Client: The target is a nitroreductase domain-containing protein from Secundilactobacillus: MSSTSEPSFQKILTGRHAIHDFDPTVKIDRQELTQMITEATLAPSALNVQPWRIVVIDSPAMKAKIKPLMPNDVHQNETASALIVFFADLQAADNAQFIFDQTKAAGLLPAGVDERYVTMIQTIYQQMSAADLRNSFTLDTALPAMQFMLVARAHGFETGPMTGFDHEKIGSVLGMAPERYVPIIMLAVGKAASAPTESVRLPVTKILSFR

The starting design is a 63-residue minibinder: MSRRKREKILRLARAMAEADPDFDEDEIEIAAALVADRFGFNDAEREEYMRLFREAQEELERR

Computed backbone of the complex, before any changes:
């Protein structure tokens, strides 16, 4: 079988850089965006609660509407094929029943697990402080965002992560009630129009300890 | 075990028992494993959670 041109994982990993300048003539169809997001959301989460809620912005009208909320990233807004906002849903444990039902239908329930498992999950999250809940779901939601940046490269695209948007206002503009949905990170996605700005990493000896 | 940790274990066990009073022993063990993993309880703390869970169930049966 002849090899296709799919890039190796090492090329995907080592070639990932933040992109600030995209080709504005490139569109990504929504079926392909959906597939990339599906692959990115294979990421793990505590108790498999999957608290991420993802909003794709690919229309000129919505890009214009949020542009004042991202004043240091206007070029990425204007040139990217799409902007993707990852929210954490503070009420994500409400989906525990749906997730349980899907797991059951797939034949994947562990031995001894029944519908009371849903009660266990919901009760655990109900007992978490607001601060602990936010911290837990922020961590969970960062994982598919990082995975999306790698997945996008496998599809022939590049990304630019951004956190400098107005965290207080962006949710309501996007129809995501701020008291429930915490904006975590925004990714620009498209085809790069300029070489990336490379960045250094600390020597591993400054960030790694064995025990 | 600190007083704060013991109070947390009690609160978690009571909340779980009140959420569904019909948990059997296997389900109590599953709940305890999930709680211990999520909140960082060691084996002794997990056993205490289960003991308090059973006590909460008995109290609910008396009501």
């Amino acid at each position: 079988m002849s090899s296709t041109s799919e890039p190796s994982f090492q090329k995907i990993l080592t070639g990932r850089h933040a992109i600030h300048d995209f080709d504005p003539t490139v569109k990504i169809d929504r079926q392909e965006l959906t597939q990339m997001i599906t692959e990115a959301t294979l990421a793990p989460s505590a108790l498999n609660v999957q608290p991420w809620r993802i909003v794709v912005i690919d229309s000129p009208a919505m890009k214009a509407k949020i542009k004042p909320l991202m004043p240091n990233d206007v070029h990425q807004n204007e040139t990217a094929s799409a902007l993707i906002v990852f929210f954490a849903d503070l009420q994500a444990a409400d989906n525990a029943q749906f997730i349980f039902d899907q797991t059951k239908a797939a034949g994947l329930l562990p031995a001894g697990v029944d519908e009371r498992y849903v009660t266990m999950i919901q009760t655990i999250y109900q007992q978490m402080s607001a601060a602990d809940l936010r911290n837990s779901f922020t961590l969970d939601t960062a994982l598919p965002a990082m995975q999306f940046m790698l997945v996008a490269r496998a599809h022939g695209f590049e990304t630019g992560p951004m956190t400098g948007f107005d965290h207080e206002k962006i949710g309501s503009v996007l129809g995501m009630a701020p008291e429930r949905y915490v904006p975590i990170i925004m990714l620009a996605v498209g085809k790069a129009a300029s070489a990336p700005t490379e960045s250094v990493r600390l020597p591993v000896t400054k960030i790694l300890s064995f025990r | 075990m600190s007083r704060r940790k013991r109070e947390k274990i009690l609160r978690l066990a009571r909340a779980m028992a009140e959420a569904d009073p019909d948990f059997d022993e296997d389900e109590i063990e599953i709940a305890a494993a999930l709680v211990a993993d999520r909140f960082g309880f060691n084996d002794a703390e997990r056993e205490e959670y289960m003991r308090l869970f059973r006590e909460a169930q008995e109290e609910l049966e008396r009501r």

Consultant: All the structures and shifts in binding discussed here are predicted, not measured.

Client: The first change is I30N. In the binder's second helix, Ile30 rests against the target's Tyr117 and Met120. Is the mutant predicted to bind more tightly or more loosely than the starting design?

Consultant: More loosely, so the starting design remains the current lead. The mutant cannot be placed reliably on the target, leaving its contacts unknown. A polar amide is probably a poor substitute for a hydrocarbon beside an aromatic ring and a methionine.

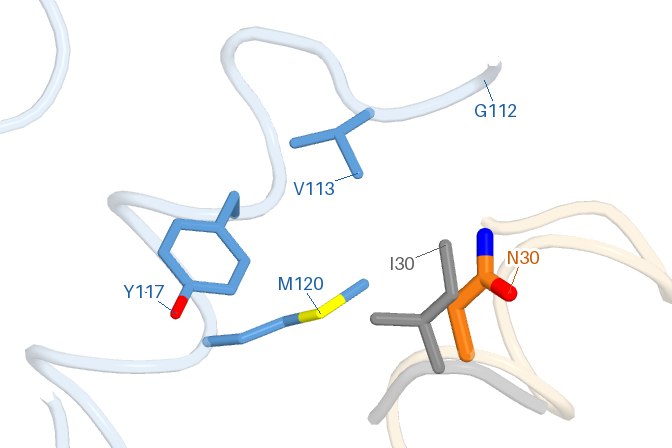
I30N is shown with the old side chain in gray, the new one in orange, and target residues Gly112, Val113, Tyr117 and Met120 in blue. These views use one predicted model apiece and draw its polar contacts as dashes; the text goes by what most predictions agree on, which may be fewer bonds.

Client: In the same helix, Glu27 touches the target's Met120 and Arg116, forming a salt bridge with the arginine while lying near negatively charged Asp114. Is E27V expected to be a tighter or a looser binder?

Consultant: Looser, by prediction, and the change is dropped. There is no dependable model of the complex. Valine is nonpolar and branches close to the backbone, which may suit neither the helix nor the charged surroundings.

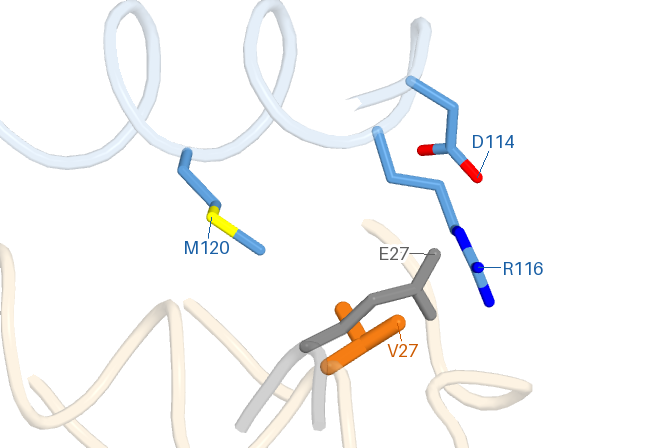
E27V is shown with target residues Asp114, Arg116 and Met120.

Client: Asp20, in the loop after the binder's first helix, lies against the target's Arg116 and forms a salt bridge with it. Does D20M make the binder stick better in the predictions?

Consultant: No, it makes predicted binding worse, and Asp20 stays. Where the methionine would sit is uncertain, but a neutral side chain cannot pair with arginine's positive charge, which plausibly explains the loss.

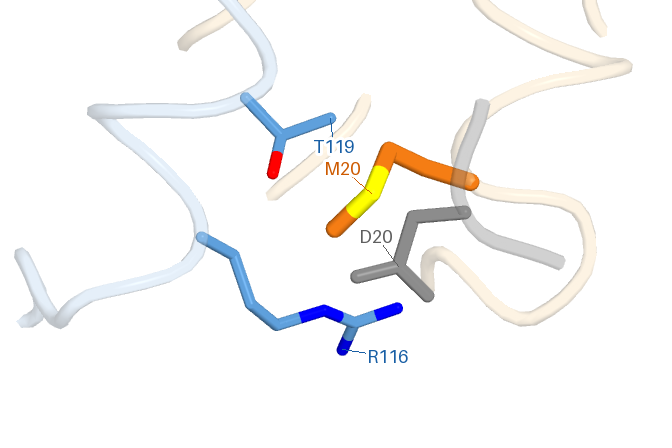
D20M appears beside target residues Arg116 and Thr119.

Client: Back to the binder's Glu27, which touches Met120, pairs with Arg116 and sits near Asp114 on the target. If we make E27N, do we lose predicted affinity?

Consultant: No, we are predicted to gain it, and this mutant becomes the current lead. Asn27 keeps the Met120 contact without the salt bridge or the like charge near Asp114. The binder's Ile30 also picks up the target's Val113. Relieving repulsion while staying polar seems to be worth more here than the lost charge pair.

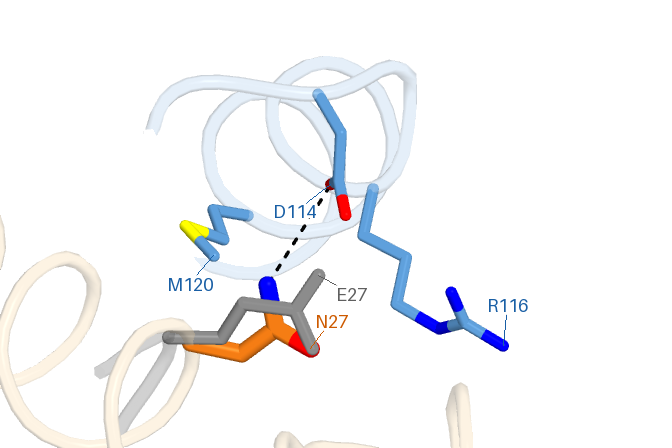
E27N is shown with target residues Asp114, Arg116 and Met120.

Client: Ala15, in the binder's first helix, touches the target's Gln127. Is predicted binding for A15T better, worse or the same, compared with the current lead?

Consultant: Far worse, so we keep alanine. No trustworthy bound arrangement emerges for the mutant. The spot may have room for little more than a methyl group, and threonine is also less favorable in a helix.

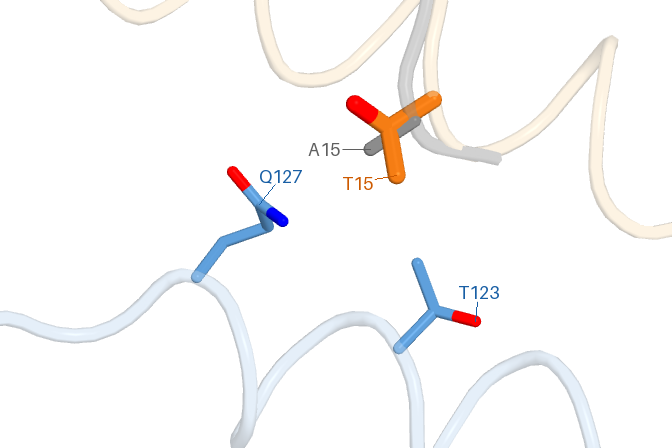
A15T appears with target residues Thr123 and Gln127.

Client: The binder's Ile30 now touches the target's Val113, Tyr117 and Met120. Is I30L modelled to bind more tightly or more loosely than the current lead?

Consultant: Neither; it is expected to bind about as well, and Ile30 is retained. Leu30 touches only Met120, so a narrower set of contacts need not carry a cost. Taken with the asparagine result, this suggests that hydrophobic character matters more here than exact shape.

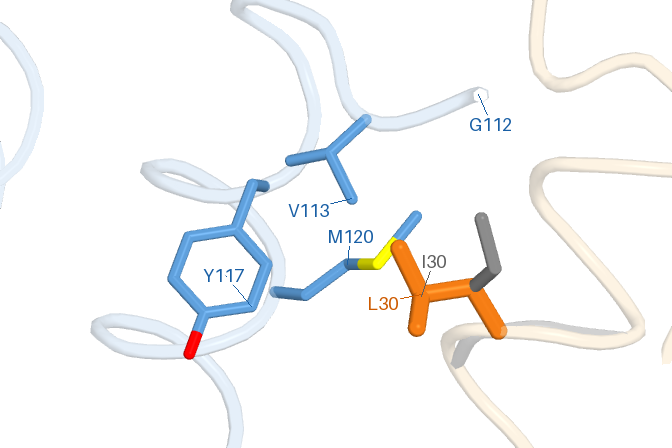
I30L is shown among target residues Gly112, Val113, Tyr117 and Met120.

Client: Phe23, in the binder's loop, leans on the target's Arg116 and Met120. Relative to the current lead, is F23Y computed to be tighter or looser?

Consultant: Looser in the prediction, so phenylalanine stays. Tyr23 still meets Arg116 and Met120, and the contacts do not explain the decline. One possibility is that the added hydroxyl is partly shielded from water without finding a hydrogen-bond partner.

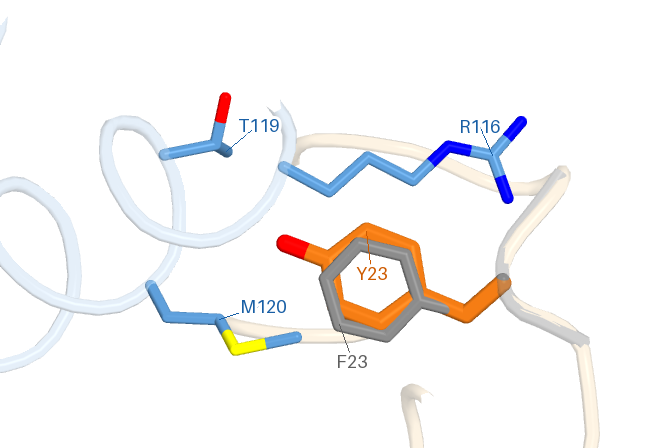
F23Y appears with target residues Arg116, Thr119 and Met120.

Client: The binder's Asp20 still has its salt bridge to the target's Arg116. Does D20G improve predicted binding?

Consultant: No, it makes predicted binding much worse and is set aside. The mutant has no reliable placement on the target. Glycine removes the negative charge, as methionine does, and may also make the loop more flexible. Both results point to a useful role for aspartate.

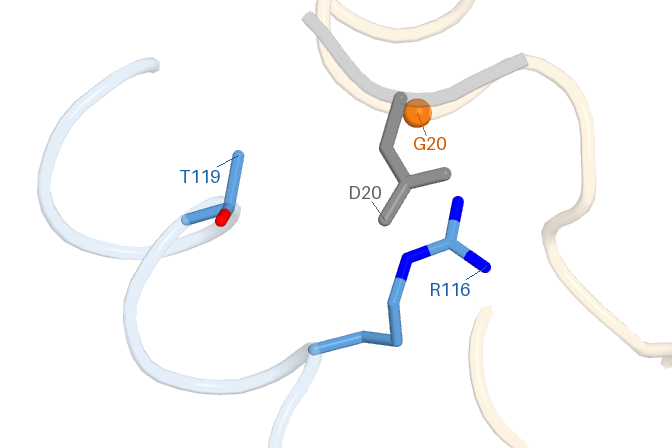
D20G is shown with target residues Arg116 and Thr119.

Client: Phe39, in the binder's second helix, lies against the target's Ile124 and Met128. If we make F39I, do we lose predicted affinity?

Consultant: Yes, computed affinity falls sharply, and Phe39 stays. The bound structure is too uncertain to describe. Isoleucine is hydrophobic too, so the likely shortcoming is shape: a shorter, branched side chain lacks the reach and flat face of the ring.

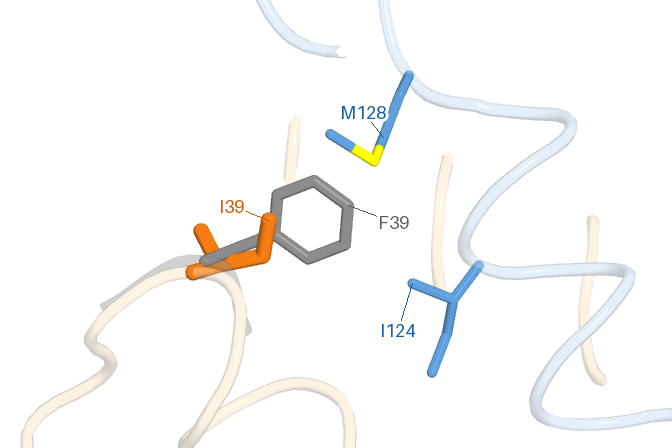
F39I appears beside target residues Ile124 and Met128.

Client: Met50, in the binder's third helix, has no consistent contact with the target. Is M50K better, worse or the same for predicted binding?

Consultant: Better, and M50K joins E27N in the current lead. Lys50 makes no lasting contact either, although the binder's Asn27 now touches the target's Arg116. The contacts offer no clear explanation. An indirect effect through the binder's overall charge or helix packing is possible.

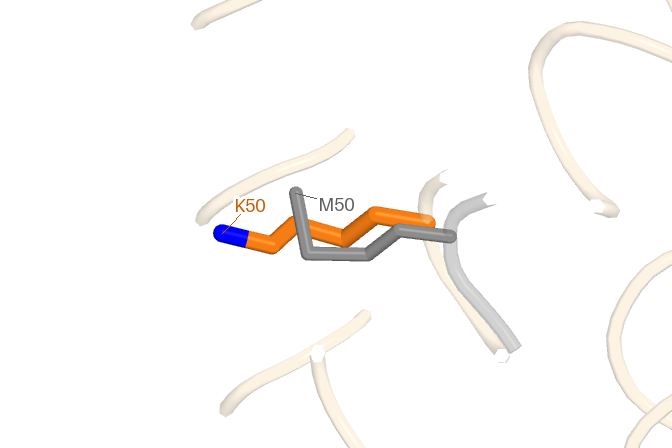
M50K is shown with no target residue near enough to be drawn.

Client: Leu34, in the binder's second helix, sits against the target's Tyr117 and Met120. Is L34E expected to bind more tightly or more loosely than the current lead?

Consultant: More loosely, the predictions say, so leucine remains. Glu34 touches the target's Leu47 and Tyr117 and hydrogen-bonds to the tyrosine, but leaves Met120. Elsewhere, binder Asp24 approaches the like-charged target Asp114, binder Ile30 gains target Gly112, and binder Phe23 loses target Thr119. The hydrogen bond probably cannot repay the cost of putting a charge in a hydrophobic patch.

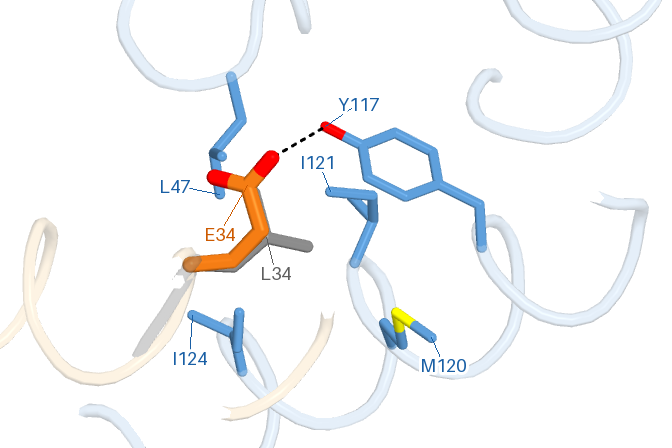
L34E is shown among target residues Leu47, Tyr117, Met120, Ile121 and Ile124.

Client: One turn along that helix, Arg38 touches the target's Leu47, Ile124 and Met128 and hydrogen-bonds to its Ser136. Is R38M predicted to be a tighter or a looser binder?

Consultant: Tighter, and the current lead now carries R38M as well. Met38 gives up the hydrogen bond, keeps the other contacts and adds the target's Ala46 and Tyr125. These neighbors are largely nonpolar, so a flexible, uncharged side chain probably fits among them better than arginine does.

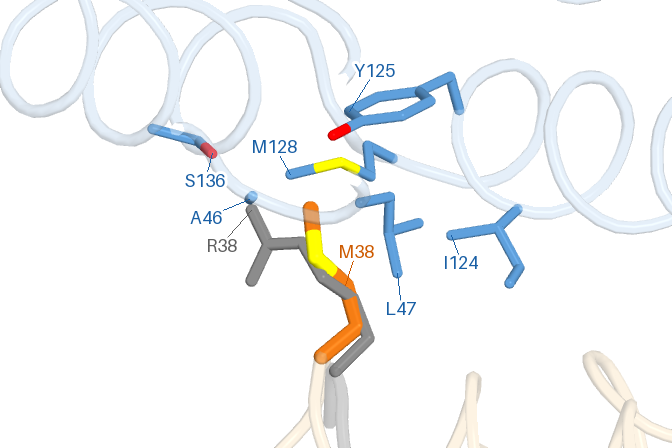
R38M appears with target residues Ala46, Leu47, Ile124, Tyr125, Met128 and Ser136.

Client: Glu58, in the binder's third helix, has no regular partner on the target. Does E58A make the binder stick better in the model?

Consultant: No, predicted binding stays roughly where it is, and the change is not carried forward. Ala58 has no regular partner either, which fits a position with little part in the interface.

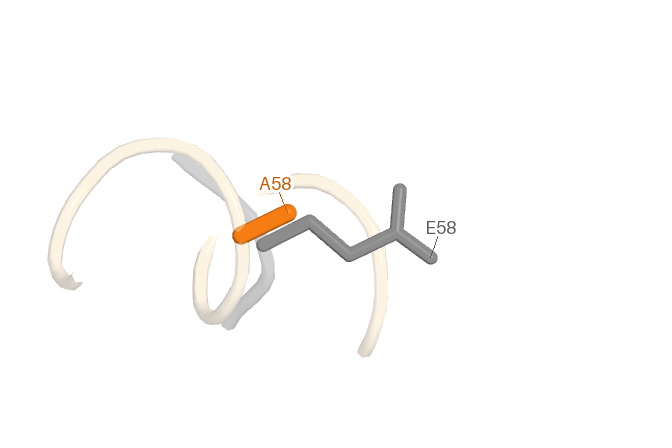
E58A is shown without target residues, as none lies close enough.

Client: Met16, in the binder's first helix, reaches across the target's Met120, Thr123 and Ile124. If we make M16L, do we lose predicted affinity?

Consultant: Yes, modelled affinity falls steeply, so we keep methionine. Leu16 touches the target's Thr119, Met120 and Thr123 but misses Ile124. The binder's Ala19, Phe23 and Leu34 also lose the target's Thr123, Thr119 and Ile124, respectively. The shorter, forked leucine seems to disturb how the surrounding surfaces fit together.

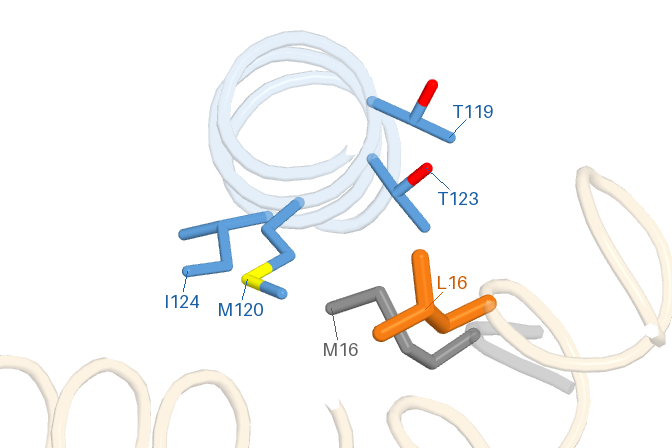
M16L appears with target residues Thr119, Met120, Thr123 and Ile124.

Client: In the current lead, Asn27 touches only the target's Met120. N27E restores the original glutamate. Is predicted binding better, worse or the same?

Consultant: Far worse, and Asn27 stays. Glu27 touches the target's Met120 and Arg116 and regains the salt bridge, but again brings its charge near Asp114. The binder's Phe23 also loses the target's Thr119. This supports the idea that repulsion outweighs attraction at this position.

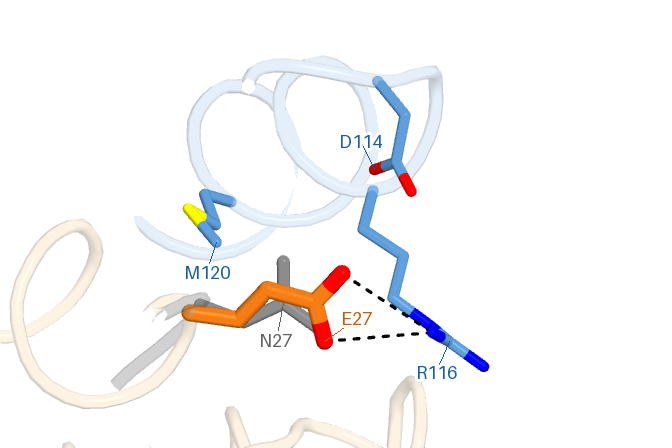
N27E is shown with target residues Asp114, Arg116 and Met120.

Client: Ala19, at the end of the binder's first helix, touches the target's Thr123. Is A19R computed to bind more tightly or more loosely than the current lead?

Consultant: More loosely in the model, so alanine is kept. Arg19 trades Thr123 for the target's Thr119 and hydrogen-bonds to its Gln122 and Gln126. Meanwhile, binder Met16 loses target Ile124, and binder Asp24 comes near target Asp114. The poorer packing and like charges may cost more than exposed hydrogen bonds can return.

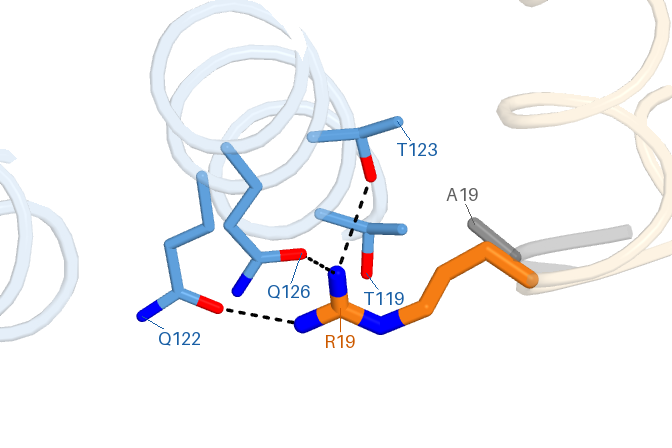
A19R appears with target residues Thr119, Gln122, Thr123 and Gln126.

Client: The binder's loop residue Phe23 now rests on the target's Arg116, Thr119 and Met120. Is F23H expected to be tighter or looser than the current lead?

Consultant: Much looser, by prediction, and it is not adopted. His23 only grazes Arg116 and Met120. The binder's Met16 and Met38 both lose the target's Ile124, and binder Ala19 loses target Thr123. As with tyrosine, a more polar ring seems unsuitable, and this smaller one may also leave the binder less well seated.

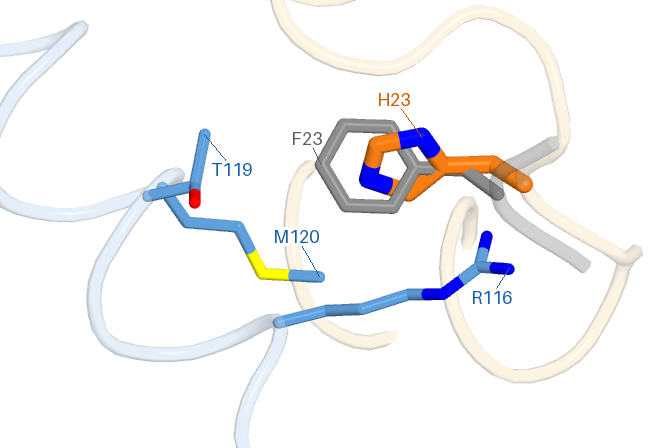
F23H is shown with target residues Arg116, Thr119 and Met120.

Client: Which design comes out best overall?

Consultant: The one carrying E27N, R38M and M50K. It is predicted to bind far better than the starting design, and its interface is modelled with confidence. Its sequence is: MSRRKREKILRLARAMAEADPDFDEDNIEIAAALVADMFGFNDAEREEYKRLFREAQEELERR

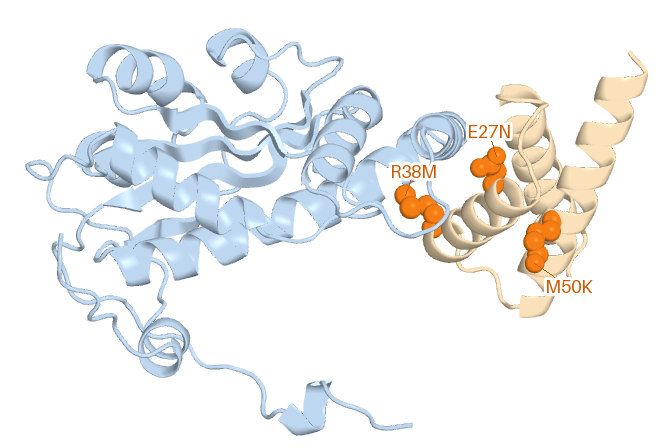
The final complex shows the target in pale blue and the binder in pale orange, with side chains that differ from the start as orange spheres.

Client: What does this target want from a binder?

Consultant: The predictions favor a hydrophobic face covering the target's Tyr117, Met120, Ile124 and Met128 and extending to its Ala46 and Leu47. On the binder, that means methionines at 16 and 38, phenylalanines at 23 and 39, leucine at 34, and isoleucine or leucine at 30. Small alanines are favored at 15 and 19, facing the target's Gln127 and Thr123. The binder's Leu12, Ala31 and Val35 also make contact, but no mutant tests them.

Charge appears to need careful placement. The predictions favor binder Asp20 paired with the target's Arg116, but neutral, polar Asn27 near the target's Asp114. They also prefer lysine at binder position 50, for unclear reasons.

They disfavor polar or charged groups in the hydrophobic face, branched aliphatic replacements for the binder's Met16 and Phe39, valine or glutamate at 27, and added bulk at 15 or 19. On this surface, well-fitted nonpolar contact generally seems to do more for predicted binding than an extra hydrogen bond.